The binder covers a patch of strands and adjoining loops on its target, an acetyltransferase of the GNAT family. The strands present several nonpolar side chains, bordered by a glycine-rich turn and by a longer loop that bears hydrophobic residues and aspartates. All structures and binding outcomes described here come from computational prediction, and none has been measured experimentally.

Target sequence: MPVAFTIAREPFDGADSAALRQAQRDELDARYGRDDHEPGDPPTADSVPVFLVARSPEGAAIGCGGLRPLTGGGAEIKRMYVAPEARGTGVSTAILRAIEDEARALGVACLLLETGTEQPDAIRFYEREGYARIPNFGPYADSDISVCYARNLD

Starting binder sequence: PTPDERRAARLIARFGRLARRHRRIYDREGPDDPRLREIAIEGFRVLLETAEAKPAHGGIIRFLARSLLEHSGNGRVALKMMENILAFLRSL

Folding the sequences together gives this model.
Amino acid sequence: MPVAFTIAREPFDGADSAALRQAQRDELDARYGRDDHEPGDPPTADSVPVFLVARSPEGAAIGCGGLRPLTGGGAEIKRMYVAPEARGTGVSTAILRAIEDEARALGVACLLLETGTEQPDAIRFYEREGYARIPNFGPYADSDISVCYARNLD
Amino acid sequence: PTPDERRAARLIARFGRLARRHRRIYDREGPDDPRLREIAIEGFRVLLETAEAKPAHGGIIRFLARSLLEHSGNGRVALKMMENILAFLRSL
Repeated sequence: MPVAFTIAREPFDGADSAALRQAQRDELDARYGRDDHEPGDPPTADSVPVFLVARSPEGAAIGCGGLRPLTGGGAEIKRMYVAPEARGTGVSTAILRAIEDEARALGVACLLLETGTEQPDAIRFYEREGYARIPNFGPYADSDISVCYARNLD
Repeated sequence: PTPDERRAARLIARFGRLARRHRRIYDREGPDDPRLREIAIEGFRVLLETAEAKPAHGGIIRFLARSLLEHSGNGRVALKMMENILAFLRSL
């Protein structure tokens, strides 16, 4: 059966939002081991003014993604995550397109993201969705474990 | 090629010459030579013109230009950025 879902802005610090962000953290830690730092500043409610949550018809929070405006006319996608049971259903693409719509409404000229060189599923996803490899930016500029992608919005 | 394509090719070649000069000074004199910042700032200006000549990537190129400017005073970071930006521009 097709998976039905809705996508809407929710508080970054809401209970379901925090749970999704923790689930992402737990999955990355299990896959790559514990790390004292993620590259760059951790996202906060203040730095991520747009946080989107995908919900099933039953109301379960099944995915999320946030938008962090940057200086220089871009914005960074942060905390993009879909729960395992909702993968392969189009939820990731729908969240990504909703983030793009929010970015355009804010006047953002390009959307950017960083992911790990050892994250092939993320790399494939963004490349399939029309994102191009770009030079590592900002805090990632000197990172050997990061790859960065962007899509022009204007 | 169109006039915009010819202009973009000339601008990318100019950016390449700036990146090579930045590399040469960095390798010979180290990261603190004041010419490195000046070259990176000129690179920023060339990238803004390049964004105009390649409008399909204009937002990305302008973002990269401003990022280079922000790091222009750090010779090590600016060097890596200029070389990576050049590779990106040539891939277009």

The 92-residue minibinder meets this surface with its third and fourth helices. On helix 3, Ile60 lies against the target strand from Ala150 to Asn152, and Phe63 sits beside the turn at Gly72. Helix 4 follows the longer loop, which includes target Ile134, Pro135 and Asp142. Each variant is made from, and compared with, the template, meaning the best design so far.

Lysine in place of Leu64, on helix 3, is predicted to destabilize the complex severely. The leucine rests against target Pro135, whereas the lysine variant cannot be placed on the target with confidence. A likely cause is the cost of putting a charged group where a nonpolar side chain covers the proline ring.

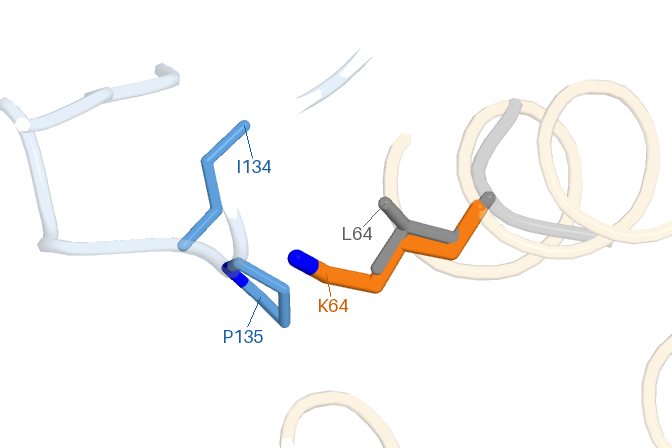
Lysine in place of binder Leu64 near target Ile134 and Pro135, with the old side chain in gray, the new one in orange and target residues in blue. The close-ups each come from a single predicted structure, whose polar contacts are dashed; the text counts only contacts that most of the models share.

With methionine in place of Ile60, the prediction is a destabilized complex. Methionine retains contact with target Ala150 and Asn152 but exchanges Arg151 for Ile134. Nearby, binder Gly59 loses its backbone hydrogen bond to Asn152, and Arg62 loses its salt bridge to target Asp154. New polar contacts from binder Ala56 and Lys80 do not make up the difference. The shorter, branched isoleucine may seat this part of helix 3 better on the strand.

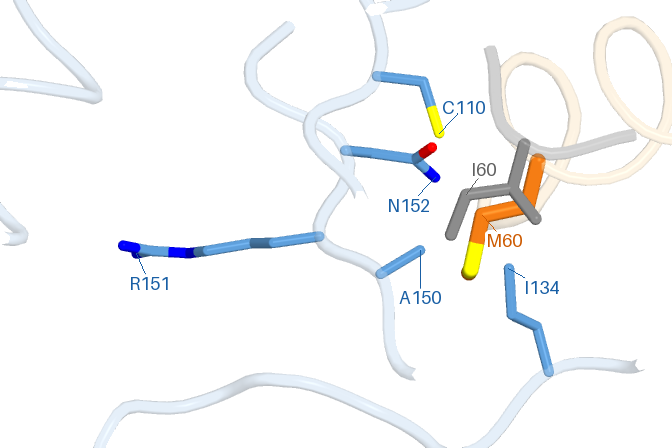
Methionine in place of binder Ile60, with target Cys110, Ile134, Ala150, Arg151 and Asn152.

Tryptophan in place of Arg62, also on helix 3, is predicted to destabilize the complex. The salt bridge to target Asp154 disappears, and the indole only grazes Gly72. Binder Arg66 also loses its hydrogen bond to the Gly72 backbone. The mutation appears to give up a charge pair for very little packing.

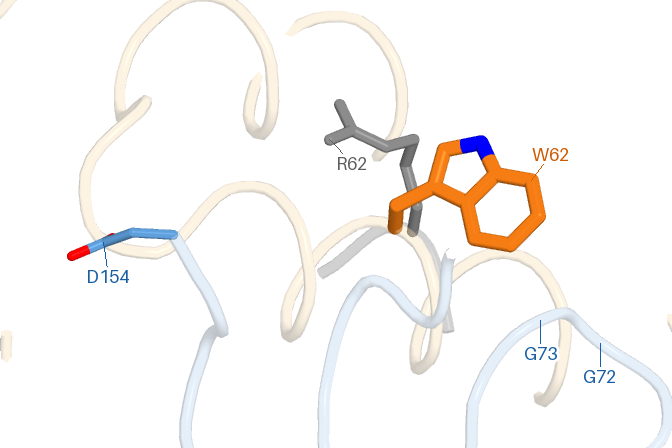
Tryptophan in place of binder Arg62, with target Gly72, Gly73 and Asp154.

Valine in place of Arg66 and glutamine in place of Asn84 are together predicted to stabilize the complex greatly, and this variant becomes the template. On helix 3, valine still touches target Gly72, though without the arginine's hydrogen bond. On helix 4, glutamine lies against Pro135 as the asparagine does. Hydrogen bonds appear between binder Glu70 and target Thr71, and through the backbone between binder Ala56 and target Asn152. A compact side chain may suit the turn, and glutamine generally favors helices more than asparagine, but the two contributions cannot be separated.

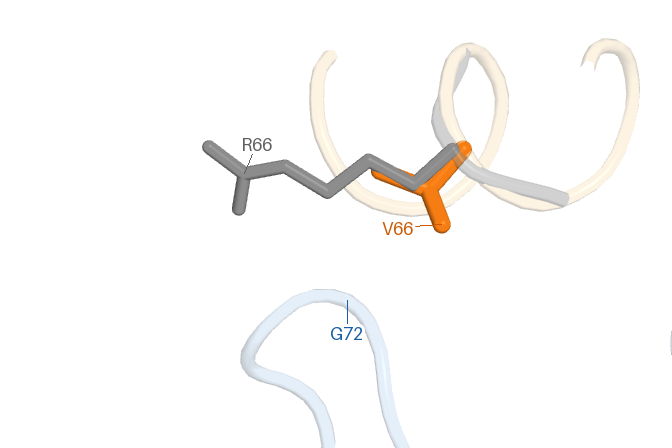
Valine in place of binder Arg66, beside target Gly72.

Serine in place of Gly58, combined with asparagine in place of His71, leaves predicted stability about the same, and the template is retained. Both positions lie on helix 3. Serine keeps the backbone hydrogen bond to target Asn152 and adds a hydrogen bond to Asp154, while asparagine gives up the histidine's faint contact with Gly138 and Ala141. Binder Lys80 also pairs with target Asp142, so added polar contacts do not necessarily bring a net gain.

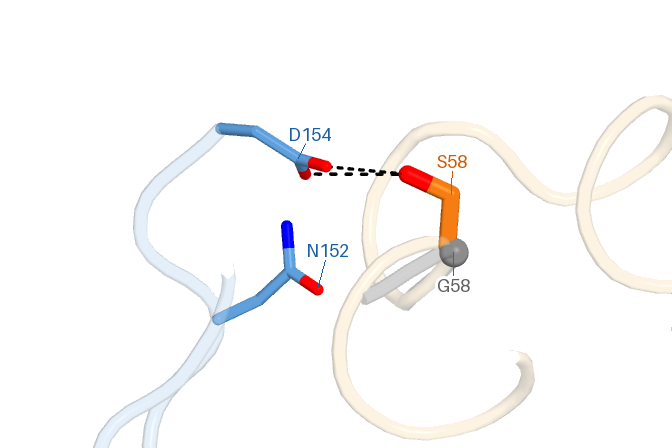
Serine in place of binder Gly58, with target Asn152 and Asp154.

When serine in place of Gly58 comes with phenylalanine in place of Ile60, the pair is predicted to destabilize the complex strongly. The ring touches target Cys110, Ile134 and Ala150 but lacks the isoleucine's contacts with Arg151 and Asn152, and the serine finds no lasting partner. Binder Gly59 and Arg62 lose their links to Asn152 and Asp154, suggesting that this end of helix 3 is displaced.

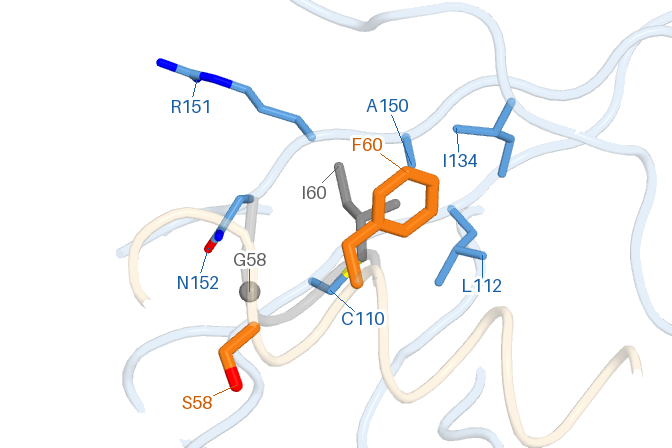
Phenylalanine in place of binder Ile60 and serine in place of Gly58, with target Cys110, Leu112, Ile134 and Ala150 to Asn152.

A variant with tyrosine in place of Phe63 and aspartate in place of Glu70 is predicted to destabilize the complex. Tyrosine stays against target Leu70, Leu112 and Phe137 but leaves Gly72 and Cys110. Aspartate, shorter than glutamate, does not maintain the hydrogen bond to Thr71, and binder Ile60 loses some of its contact with the strand. Either of these helix 3 mutations could be responsible.

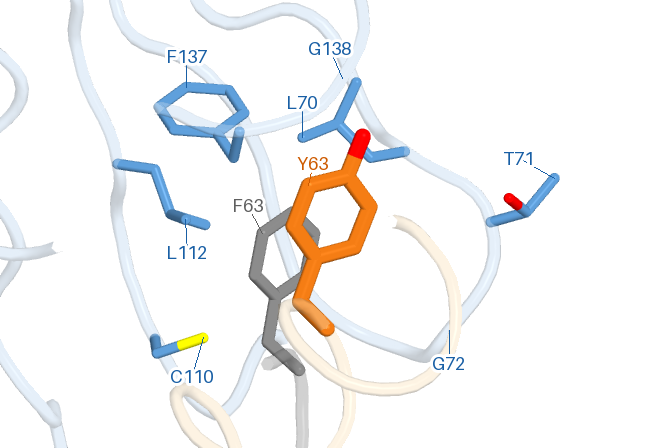
Tyrosine in place of binder Phe63, among target residues including Leu70, Gly72, Cys110, Leu112 and Phe137.

Aspartate in place of Ala56, in the loop before helix 3, is predicted to be essentially neutral and is not carried forward. Both residues make a backbone hydrogen bond to target Asn152, an interaction that plausibly depends little on the side chain.

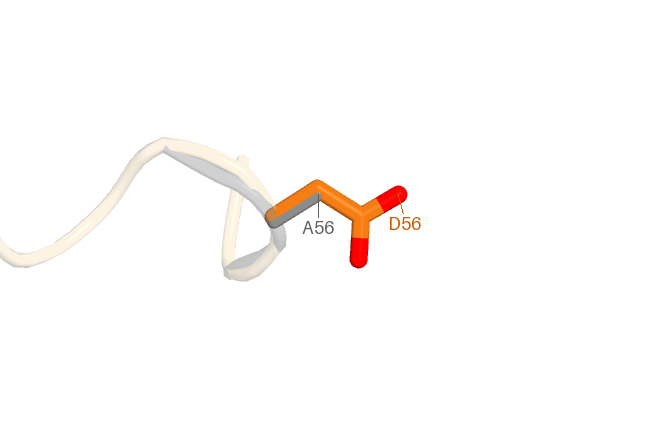
Aspartate in place of binder Ala56, with no target residue near enough to be shown.

On its own, phenylalanine in place of Ile60 is predicted to destabilize the complex strongly. The ring touches the same target residues as isoleucine, namely Cys110 and Ala150 to Asn152, but the backbone hydrogen bonds from binder positions 59 and 60 are lost, along with the Arg62 salt bridge. A large penalty therefore arises without serine at position 58. As with methionine, the side chain probably fits poorly against the strand, and a bulky, rigid ring has less freedom to adjust.

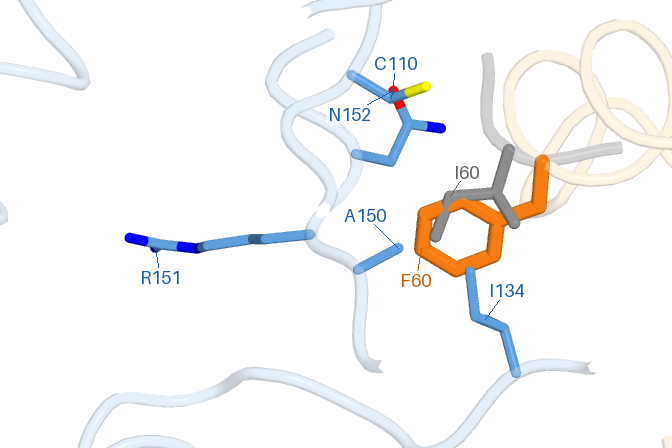
Phenylalanine in place of binder Ile60, with target Cys110, Ile134 and Ala150 to Asn152.

Tyrosine in place of Phe63, as a single mutation, is predicted to destabilize the complex. Contacts with target Gly72 and Cys110 again disappear, as do those from binder Ile60 to Arg151 and from Arg62 to Asp154. Binder Ser67 and His71 gain hydrogen bonds to the backbone of target Gly138. The added hydroxyl may not fit at the tip of the ring, forcing helix 3 to shift.

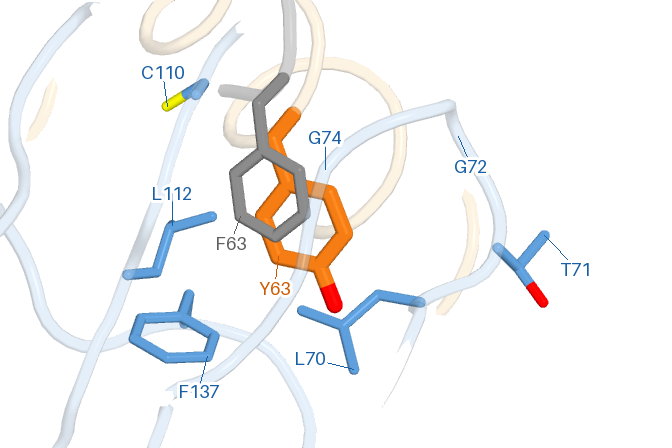
Tyrosine in place of binder Phe63, with target Leu70, Thr71, Gly72, Gly74, Cys110, Leu112 and Phe137.

On helix 4, valine in place of Phe88 is predicted to destabilize the complex. Phenylalanine covers target Ile134 and Pro135, whereas valine makes no persistent contact and is presumably too short to reach them. The salt bridge between binder Arg76 and target Asp142 is also lost.

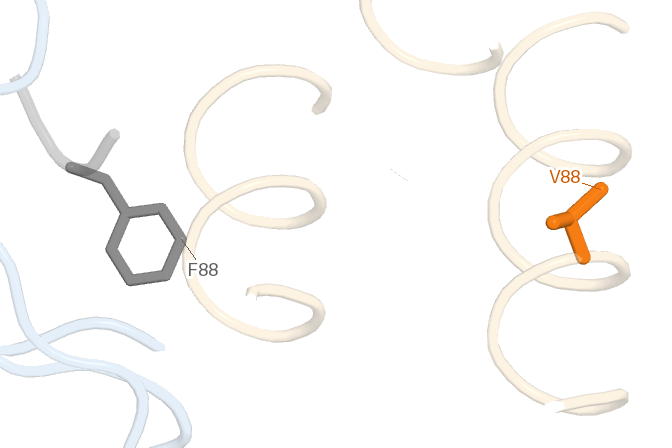
Valine in place of binder Phe88, with the old binder superimposed on the new pose and no target residue near enough to be shown.

Tryptophan in place of Phe88 is predicted to stabilize the complex and joins the template. The indole preserves the packing against target Ile134 and Pro135 and adds a hydrogen bond to the backbone of Arg133. At target Thr71, contact with binder Val66 replaces the hydrogen bond from Glu70. Taken with the valine result, this suggests that position 88 needs a large ring to reach the loop and may benefit from a hydrogen bond donor.

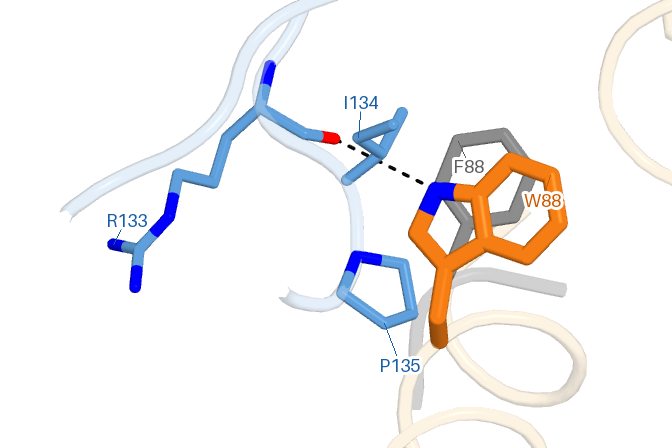
Tryptophan in place of binder Phe88, with target Arg133, Ile134 and Pro135.

For phenylalanine in place of Val77, on helix 4, the predicted effect is to destabilize the complex. The side chain's contact moves from target Asp142 to Ala141, and binder Val66 leaves Thr71, while Gly58 and Glu70 gain hydrogen bonds to the target. These exchanges do not clearly explain the result.

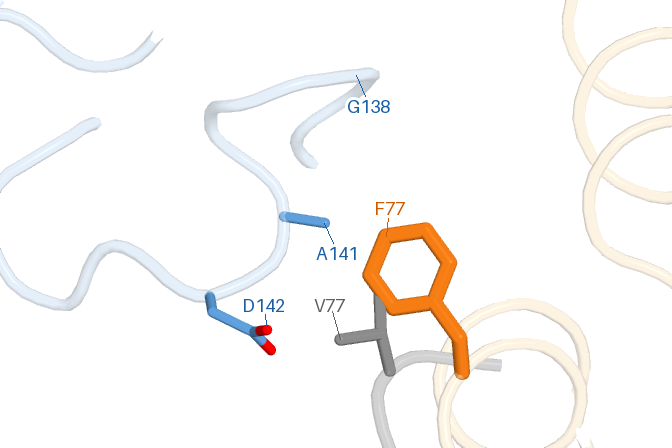
Phenylalanine in place of binder Val77, with target Gly138, Ala141 and Asp142.

One helical turn along, tyrosine in place of Met81 is predicted to destabilize the complex. Tyrosine keeps the contact with target Ala141 and adds Phe137, and binder Glu70 regains its hydrogen bond to Thr71. The contacts alone do not account for the penalty, although flexible methionine may conform more easily to the loop.

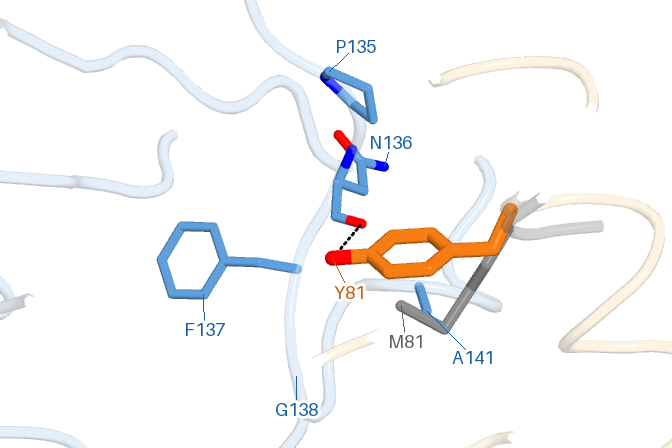
Tyrosine in place of binder Met81, with target Pro135 to Gly138 and Ala141.

Glutamate in place of Phe63 is predicted to stabilize the complex, and the mutation is kept. Glutamate still lies against target Leu70, Gly72 and Leu112, leaves Cys110 and Phe137, and forms hydrogen bonds to the backbone of Gly72, Gly73 and Gly74. Glycine-rich turns often cradle anions with their backbone NH groups, which may explain why a carboxylate fares better here than either aromatic ring. Binder Ser67 now touches Phe137 and His71 touches Ala141. The predicted gain comes even though binder Gly59 and Ile60 release target Asn152.

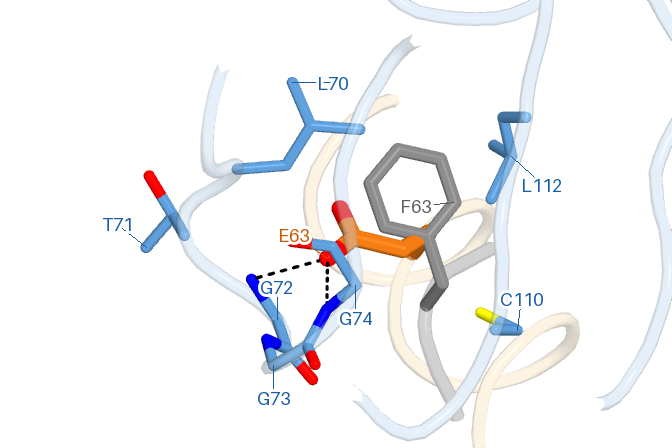
Glutamate in place of binder Phe63, with target Leu70 to Gly74, Cys110 and Leu112.

The best design overall carries Glu63, Val66, Gln84 and Trp88, which together are predicted to stabilize the complex greatly relative to the start.

Final binder sequence: PTPDERRAARLIARFGRLARRHRRIYDREGPDDPRLREIAIEGFRVLLETAEAKPAHGGIIRELAVSLLEHSGNGRVALKMMEQILAWLRSL

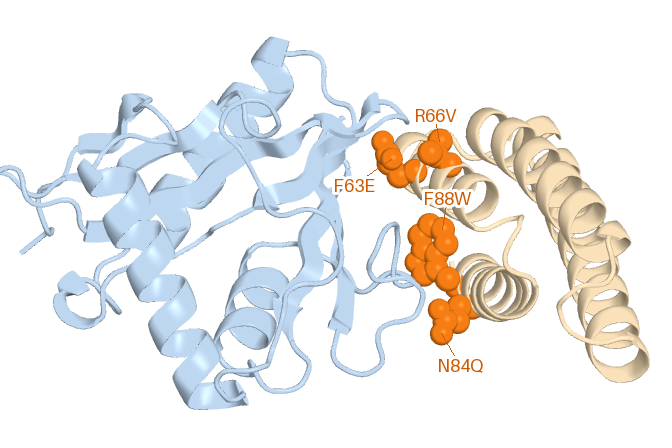
The whole final complex, with the target in pale blue, the binder in pale orange and side chains that differ from the start as orange spheres.

Against this target, the predictions favor a helix 3 with branched isoleucine at position 60 for the strands, glutamate at 63 for the backbone of the glycine-rich turn, and nonpolar leucine at 64 for target Pro135. Valine at 66 and glutamine at 84 are supported only as a pair. On helix 4, they favor a large aromatic at 88, preferably tryptophan, over target Ile134 and Pro135, while binder Arg76 and Lys80 complement the loop's aspartates in the final model. They weigh against methionine and especially phenylalanine at 60, tryptophan at 62, tyrosine at 63, lysine at 64, a side chain as short as valine at 88, and the aromatic replacements tried at 77 and 81.